The starting design was a nanobody of 118 residues, modelled against ribosome-binding factor A from Spirochaetales.

Target sequence: MGEIRLKKVKSLLREEISSMISKKELKDPRIDPLSRISDISLSKDLKYAVVYISFFGAQAICDLTVEALNHSAGFIQGTLGRRLHLRAIPRLTFKSDRSIERGFEMNELLKGL

Starting nanobody: QVQLVESGGGLVQAGGSLRLSCAASGSISSIFYIGWYRQAPGKERELVAAIFIKSGTTYYADSVKGRFTISRDNAKNTVYLQMNSLKPEDTAVYYCAAKLKGRASEYWGQGTQVTVSS

Predicted complex (target, then binder):
Amino acid sequence: MGEIRLKKVKSLLREEISSMISKKELKDPRIDPLSRISDISLSKDLKYAVVYISFFGAQAICDLTVEALNHSAGFIQGTLGRRLHLRAIPRLTFKSDRSIERGFEMNELLKGL
Amino acid sequence: QVQLVESGGGLVQAGGSLRLSCAASGSISSIFYIGWYRQAPGKERELVAAIFIKSGTTYYADSVKGRFTISRDNAKNTVYLQMNSLKPEDTAVYYCAAKLKGRASEYWGQGTQVTVSS
Repeated sequence: MGEIRLKKVKSLLREEISSMISKKELKDPRIDPLSRISDISLSKDLKYAVVYISFFGAQAICDLTVEALNHSAGFIQGTLGRRLHLRAIPRLTFKSDRSIERGFEMNELLKGL
Repeated sequence: QVQLVESGGGLVQAGGSLRLSCAASGSISSIFYIGWYRQAPGKERELVAAIFIKSGTTYYADSVKGRFTISRDNAKNTVYLQMNSLKPEDTAVYYCAAKLKGRASEYWGQGTQVTVSS
């Protein structure tokens, strides 16, 4: 049951965040509407999520797009709260797909919070 | 389609300066960013500077920070790379490339040679 809920929450987050990007609901001009979510890593308590972004373009520019998404993370979380019928929306952190060291870095990120 | 033409390359002594130009024509209204890349013989092409067209946000590789400045003249649809304090290791063919918003591919110029003698 926890694994099914985790997969369901990931699917809802992926769908809605992808929609916000592709429909240009995020106003920062450093965000390409063709940016894609390659993976979402959720904590077991559903309080934290890392959203991994793949980018069509120079990889070095990807970090600037990710910076823009993180600047918008509070807006994105608030929008998800209004649109998704979940008890709580996880706090979002965006990362470039090329920097995934998944299990280890997620634990270190949570410790630094 | 977008066409890009680089100019301004040449031979310069170490410590000198050059300004490269990247003139854009065609369907330029959707350009997301323009980047300057360089490729030395036997090396991989590397991005050295880029500018997001709408925001003006810039990127610089660590090897050129403080020495190179990217800028844009909207009236001429031209992006410049001002290269100061040039070093022999800056010797390369320099290319500009344009990434269109919402598209996967980039459009490339033919390149301009920069040679820095010691």

Every effect on binding described here, like every structure, came from computation and not from a laboratory measurement. Residues are numbered sequentially along each chain, without an antibody numbering scheme.

The nanobody sat across two target loops, Pro29 to Leu34 and Phe55 to Ala58, and the helix beginning at Ala60. In CDR1, Phe32 and Tyr33 shared the target's Phe55. CDR2 reached from the target's Pro29 and Arg30 to the helix, where framework Leu47 also met target Ile61. In CDR3, Lys99 formed a salt bridge with the target's Asp32. Each variant was made from the best design so far, called the parent sequence, and compared with it.

The first variant, A50F + E106Q, changed two lightly engaged binder residues: Ala50 grazed the target's Ile61, and Glu106 its Gly57 and Ala58. Predicted affinity fell sharply, and the complex could not be modelled reliably. A phenyl ring may have been too bulky beside the helix, although the lost negative charge could also have mattered.

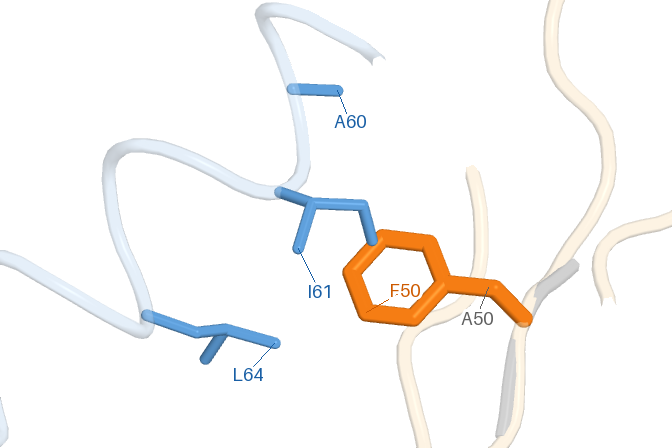
A50F near target Ala60, Ile61 and Leu64, overlaid on the parent's pose, with the old side chain gray, the new one orange and target residues blue. Each close-up shows one of several predicted models, with close polar atoms joined by dashes; the description keeps to bonds found in a majority of the models.

G102S altered a CDR3 glycine whose backbone donated or accepted a hydrogen bond with the target's Asp32. The swap was computed to be strongly unfavorable and left the binding mode uncertain. Glycine permits backbone angles that other residues resist, and this version of the loop may have relied on that freedom.

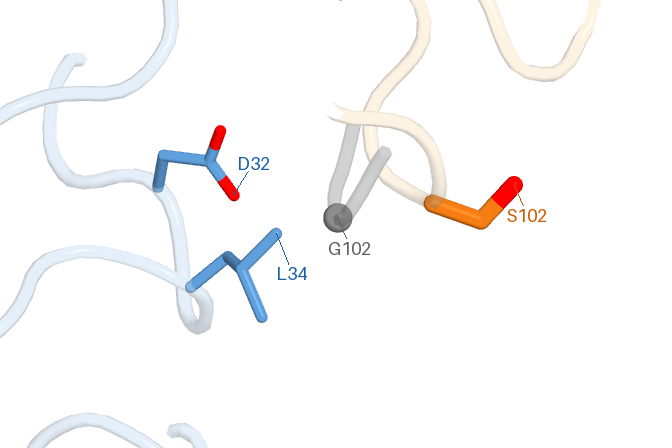
G102S beside target Asp32 and Leu34, overlaid on the parent's pose.

Y59V + G102T replaced the same glycine along with the binder's Tyr59, which lay against target Ala60 and Ile61. The calculation heavily disfavored the pair and gave no trustworthy placement. Valine would cover less of the helix than an aromatic ring, but either swap could have been responsible.

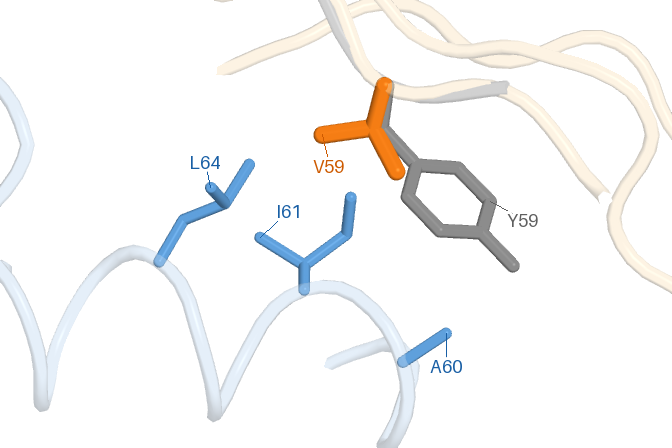
Y59V near target Ala60, Ile61 and Leu64, overlaid on the parent's pose.

In T58S + R103G, the outgoing Thr58 only brushed the target's Leu64, and Arg103 its Leu34 and Phe56. The modelled interaction became much weaker, with no dependable pose. Such slight contacts did not explain the loss; a change in the shape or flexibility of the binder's loops was one possibility.

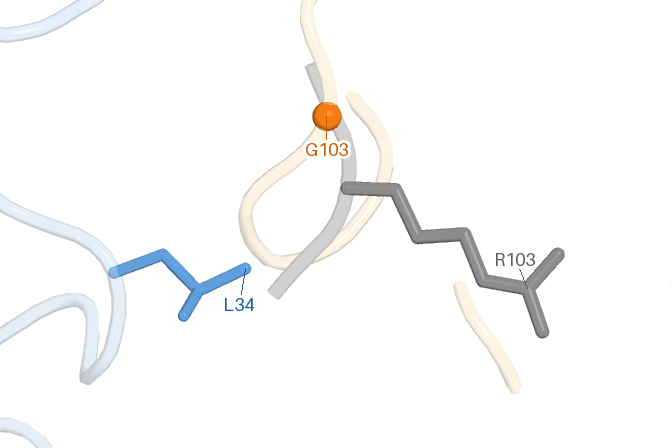
R103G beside target Leu34.

T57E + K101N exchanged a threonine resting on the target's Arg30 and a lysine resting on its Pro33. Predicted affinity was essentially unchanged, and the parent sequence was kept. Glu57 added a salt bridge to target Arg30, while the shorter Asn101 merely skimmed target Asp32 and Pro33. A gain and a loss may have cancelled, or an exposed ion pair may have been worth little in competition with water.

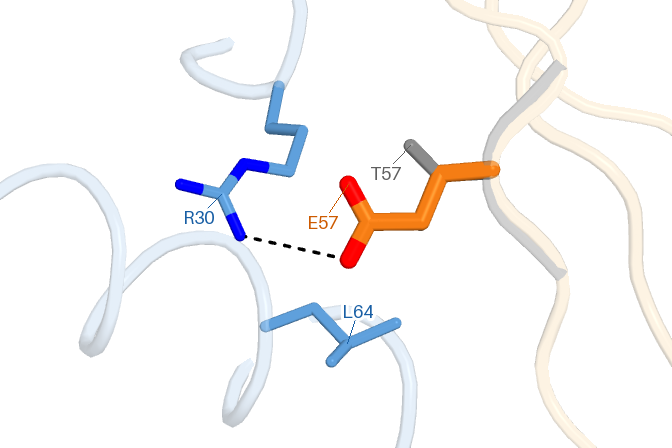
T57E near target Arg30 and Leu64, with the old binder overlaid on the new pose.

G102T was then made alone, again at the glycine whose backbone bonded to target Asp32. It was expected to reduce affinity, and the pose was uncertain. As with serine, the loop in this parent seemed to accommodate a side chain poorly. The loss was smaller than for Y59V + G102T, suggesting that Val59 had carried a cost of its own.

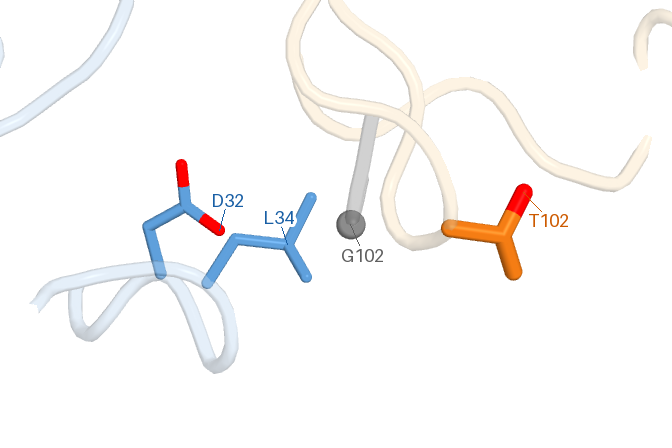
G102T beside target Asp32 and Leu34.

S55A + Y59W changed two CDR2 residues, the serine against target Pro29 and the tyrosine against target Ala60 and Ile61. The pair was favored by the calculation and became the parent sequence. Ala55 stayed on the proline, while Trp59 covered target Ala60 and Leu64 in place of Ile61; the binder's Leu47 also lost its contact with Ile61. A methyl group plausibly suited the nonpolar proline ring, and an indole offered the helix a broader face, but neither swap was tested alone.

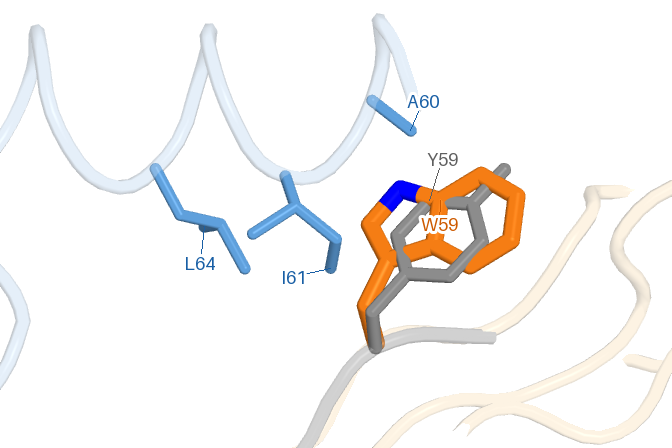
Y59W near target Ala60, Ile61 and Leu64.

F52W + A55D involved the binder's Phe52, which touched target Arg30, Ile61 and Leu64, and the new alanine on target Pro29. Predicted affinity dropped steeply, and no reliable complex emerged. Tryptophan may have overfilled the space between loop and helix, and aspartate may have paid to shed water beside a proline that offered no opposite charge.

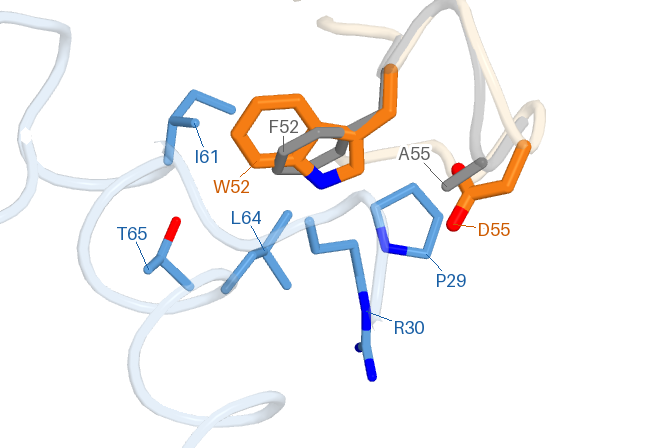
F52W + A55D near target Pro29, Arg30, Ile61, Leu64 and Thr65, overlaid on the parent's pose.

A55L + R103L put leucine in place of both that alanine and the arginine that lightly touched target Leu34. This was computed to be highly unfavorable, with the nanobody's placement in doubt. Position 55 may have had room only for a small residue, or position 103 may have needed its long, charged side chain.

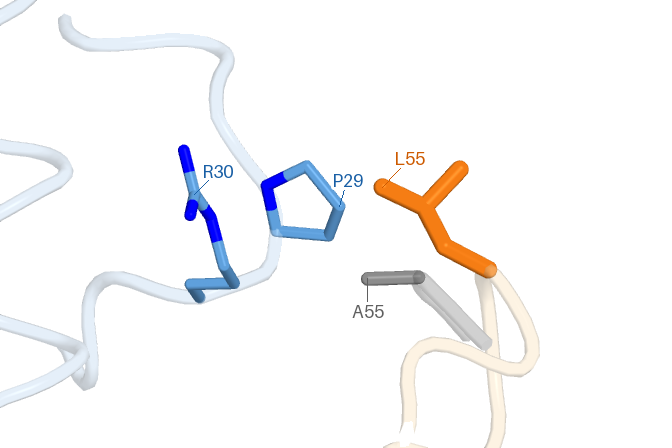
A55L beside target Pro29 and Arg30.

F32T removed a CDR1 ring that contacted the target's Arg30, Ile31, Asp32 and Phe55. The modelled interaction got weaker. Thr32 made no lasting contact, and the binder's Ala55 left target Pro29. New contacts from binder Thr57, Trp59 and Lys99 to target Leu64, Ile61 and Gly57, respectively, did not compensate. Threonine was probably too short to span the two target loops as the ring had done.

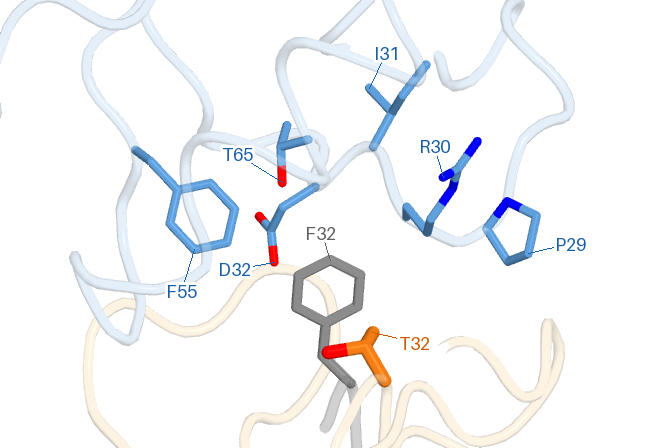
F32T among target Pro29, Arg30, Ile31, Asp32, Phe55 and Thr65.

R103K + A104G changed neighbors in CDR3, the arginine at the edge of target Leu34 and an alanine lying on target Phe56. The calculation was indifferent to the pair, which was not adopted. Lys103 kept the faint contact, and Gly104 only grazed target Leu34 and Phe56. Lysine's similar length and charge may have made it an adequate substitute, and the alanine's methyl group apparently contributed little.

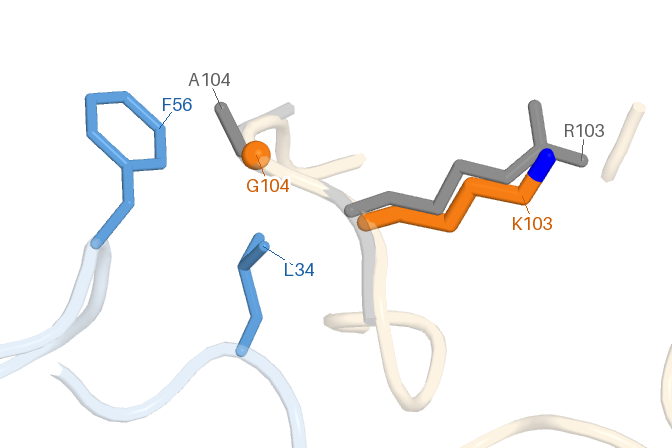
R103K + A104G near target Leu34 and Phe56.

A104P replaced the same alanine on target Phe56. Predicted affinity held about level, so the parent sequence stood. The proline nestled against the target's Leu34, Phe56 and Phe104, yet this wider nonpolar contact brought no evident benefit. The contacts did not reveal why.

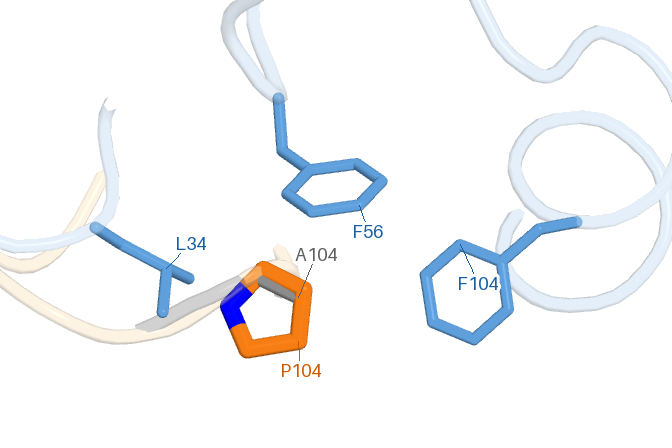
A104P near target Leu34, Phe56 and Phe104, with the old binder overlaid on the new pose.

F52I exchanged the ring that lay among target Arg30, Ile61 and Leu64 for a branched aliphatic side chain. It was expected to enhance affinity and was carried forward. Ile52 retained all three partners, while the binder's Phe32 now reached target Ile61 and its Thr57 reached target Leu64. The smaller residue probably let its neighbors settle closer to the helix, a reading consistent with the earlier result for the pair containing Trp52.

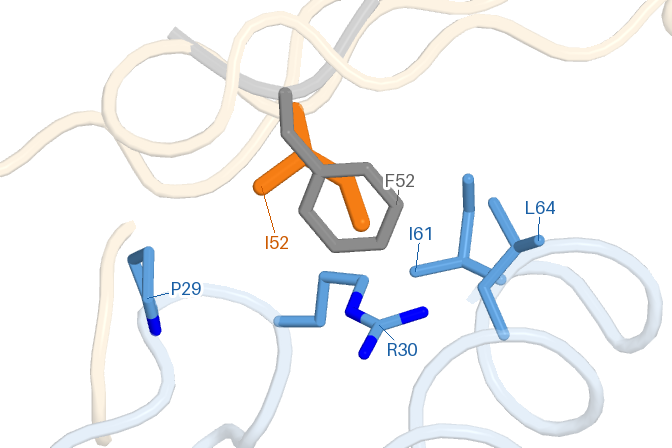
F52I among target Pro29, Arg30, Ile61 and Leu64.

Y33R replaced a tyrosine that lay against target Phe55, Ala58 and Ile61 and hydrogen-bonded to the backbone of Ala58. The swap was strongly disfavored by the calculation, and no convincing binding mode was found. Tyrosine had supplied both a flat nonpolar surface and a well-placed polar group. Arginine probably brought a charge into a largely hydrophobic patch without reproducing that fit.

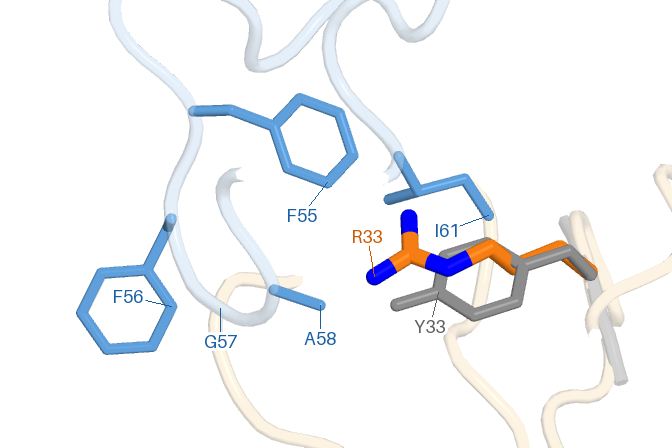
Y33R near target Phe55, Phe56, Gly57, Ala58 and Ile61.

K101R + G102T changed a lysine that by now only brushed target Asp32, together with the glycine whose backbone bonded to that aspartate. Predicted affinity rose, and the variant became the parent sequence. Arg101 lay against target Pro33, while Thr102 gave up the hydrogen bond and just grazed target Leu34. The arginine's flat guanidinium group may have offered the proline a useful surface. Since G102T alone had been computed to be unfavorable in an earlier parent, its effect seemed to depend on context, either Arg101 or the intervening CDR2 swaps. K101R was never tested alone.

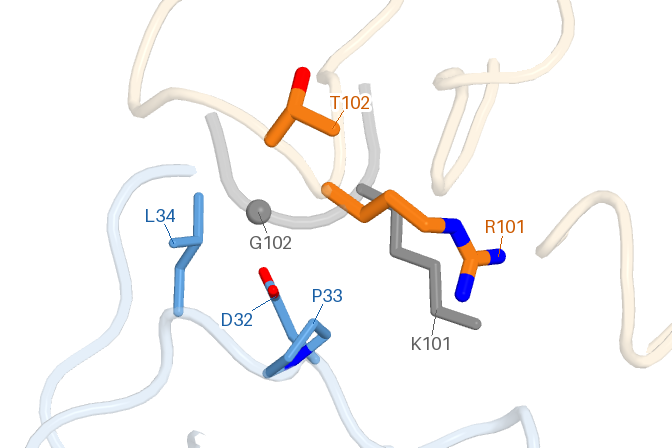
K101R + G102T near target Asp32, Pro33 and Leu34.

F32R + S105I replaced the phenylalanine touching target Arg30, Ile31, Asp32, Phe55 and Ile61, and a serine at the fringe of target Phe56. The modelled interaction weakened greatly. Arg32 formed a salt bridge with target Asp32 and a hydrogen bond to the backbone of target Arg30. Ile105 remained marginal, and binder Glu106 gained contact with target Phe56. However, the binder's Tyr33 lost its packing against target Phe55 and Ala58, and its Arg101 left target Pro33. Taken with F32T, this suggested that the ring supported a hydrophobic cluster that polar bonds could not replace, although a share for Ile105 could not be excluded.

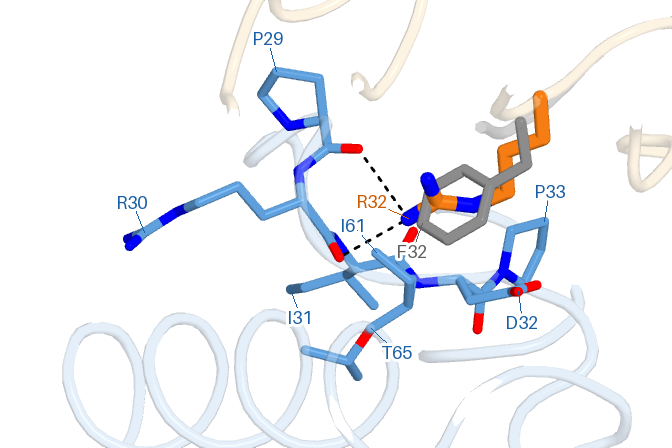
F32R among target Pro29, Arg30, Ile31, Asp32, Pro33, Ile61 and Thr65.

I28V + S105G trimmed a CDR1 isoleucine with no persistent target contact and the serine that skimmed target Phe56. The pair was computed to be neutral and was not retained. Val28 likewise stayed clear of the target, and Gly105 touched target Phe56 just as faintly. Both positions appeared peripheral enough to tolerate smaller residues.

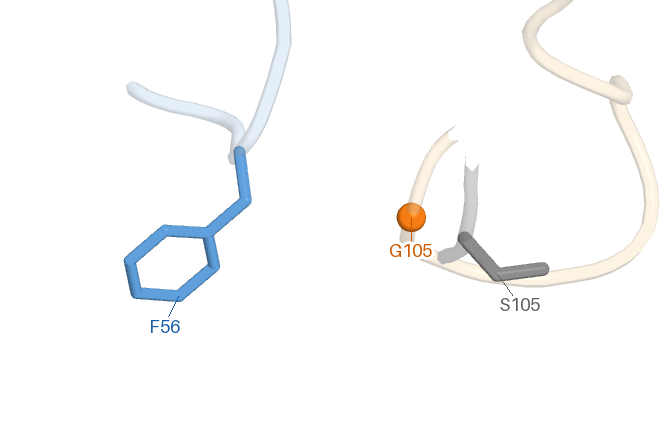
S105G beside target Phe56.

K54R + W59Y changed a lysine in slight contact with target Pro29 and the tryptophan that now rested on target Ala60 alone. Predicted affinity scarcely moved, leaving the parent sequence in place. Arg54 and Tyr59 reproduced the contacts of the residues they replaced. Either aromatic ring therefore seemed adequate at position 59 in this background, unless the two swaps had offset each other.

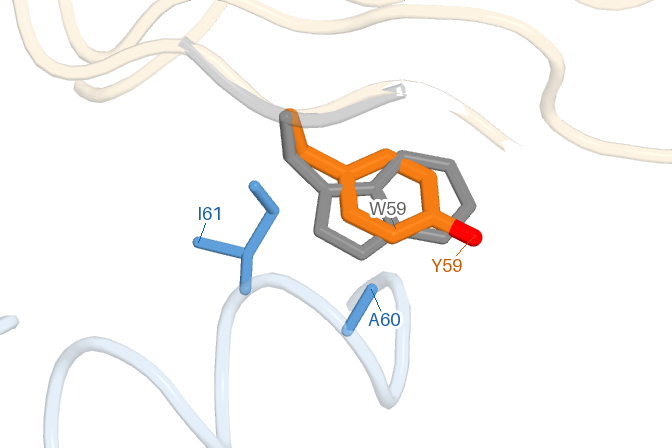
W59Y near target Ala60 and Ile61, with the old binder overlaid on the new pose.

The best design overall carried F52I + S55A + Y59W + K101R + G102T. Its predicted affinity was far higher than that of the starting nanobody, and its interface was modelled with confidence.

Final nanobody: QVQLVESGGGLVQAGGSLRLSCAASGSISSIFYIGWYRQAPGKERELVAAIIIKAGTTWYADSVKGRFTISRDNAKNTVYLQMNSLKPEDTAVYYCAAKLRTRASEYWGQGTQVTVSS

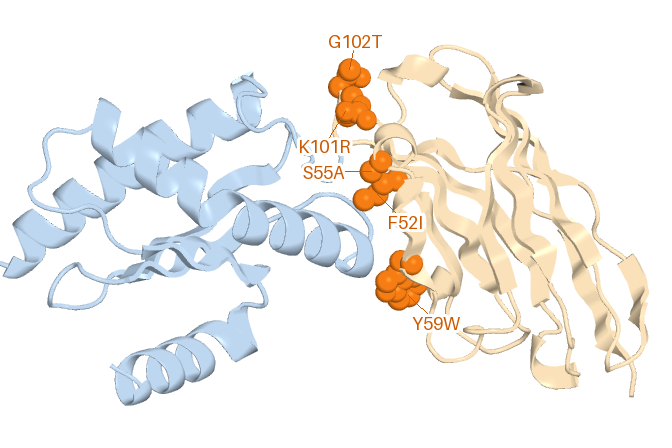
The whole final complex, with the target pale blue, the binder pale orange and the side chains that differ from the start shown as orange spheres.

For this target, the predictions favored a closely fitted nonpolar core around its Phe55, Ile61 and Leu64. The binder supplied this with Phe32 spanning the two loops, Tyr33 combining ring contact with a hydrogen bond to the backbone of target Ala58, and isoleucine in preference to phenylalanine at position 52. Around the core, the favored design had small residues at positions 50 and 55 against target Ile61 and Pro29, Thr57 against target Arg30 and Leu64, and an aromatic ring at position 59 over target Ala60. In CDR3, Lys99 provided the salt bridge to target Asp32, though it was never varied, and Arg101 on target Pro33 was favored in combination with Thr102.

The calculations argued against threonine or arginine in place of the CDR1 rings, and against replacing Gly102 alone in the starting loop. On the weaker evidence of paired swaps, they also discouraged bulky residues at binder positions 50, 52 and 55, aspartate at 55, valine at 59 and loss of the basic residue at 103. Variants that added a salt bridge or widened contact at the rim brought no predicted gain, whereas refining the fit against the target's helix did.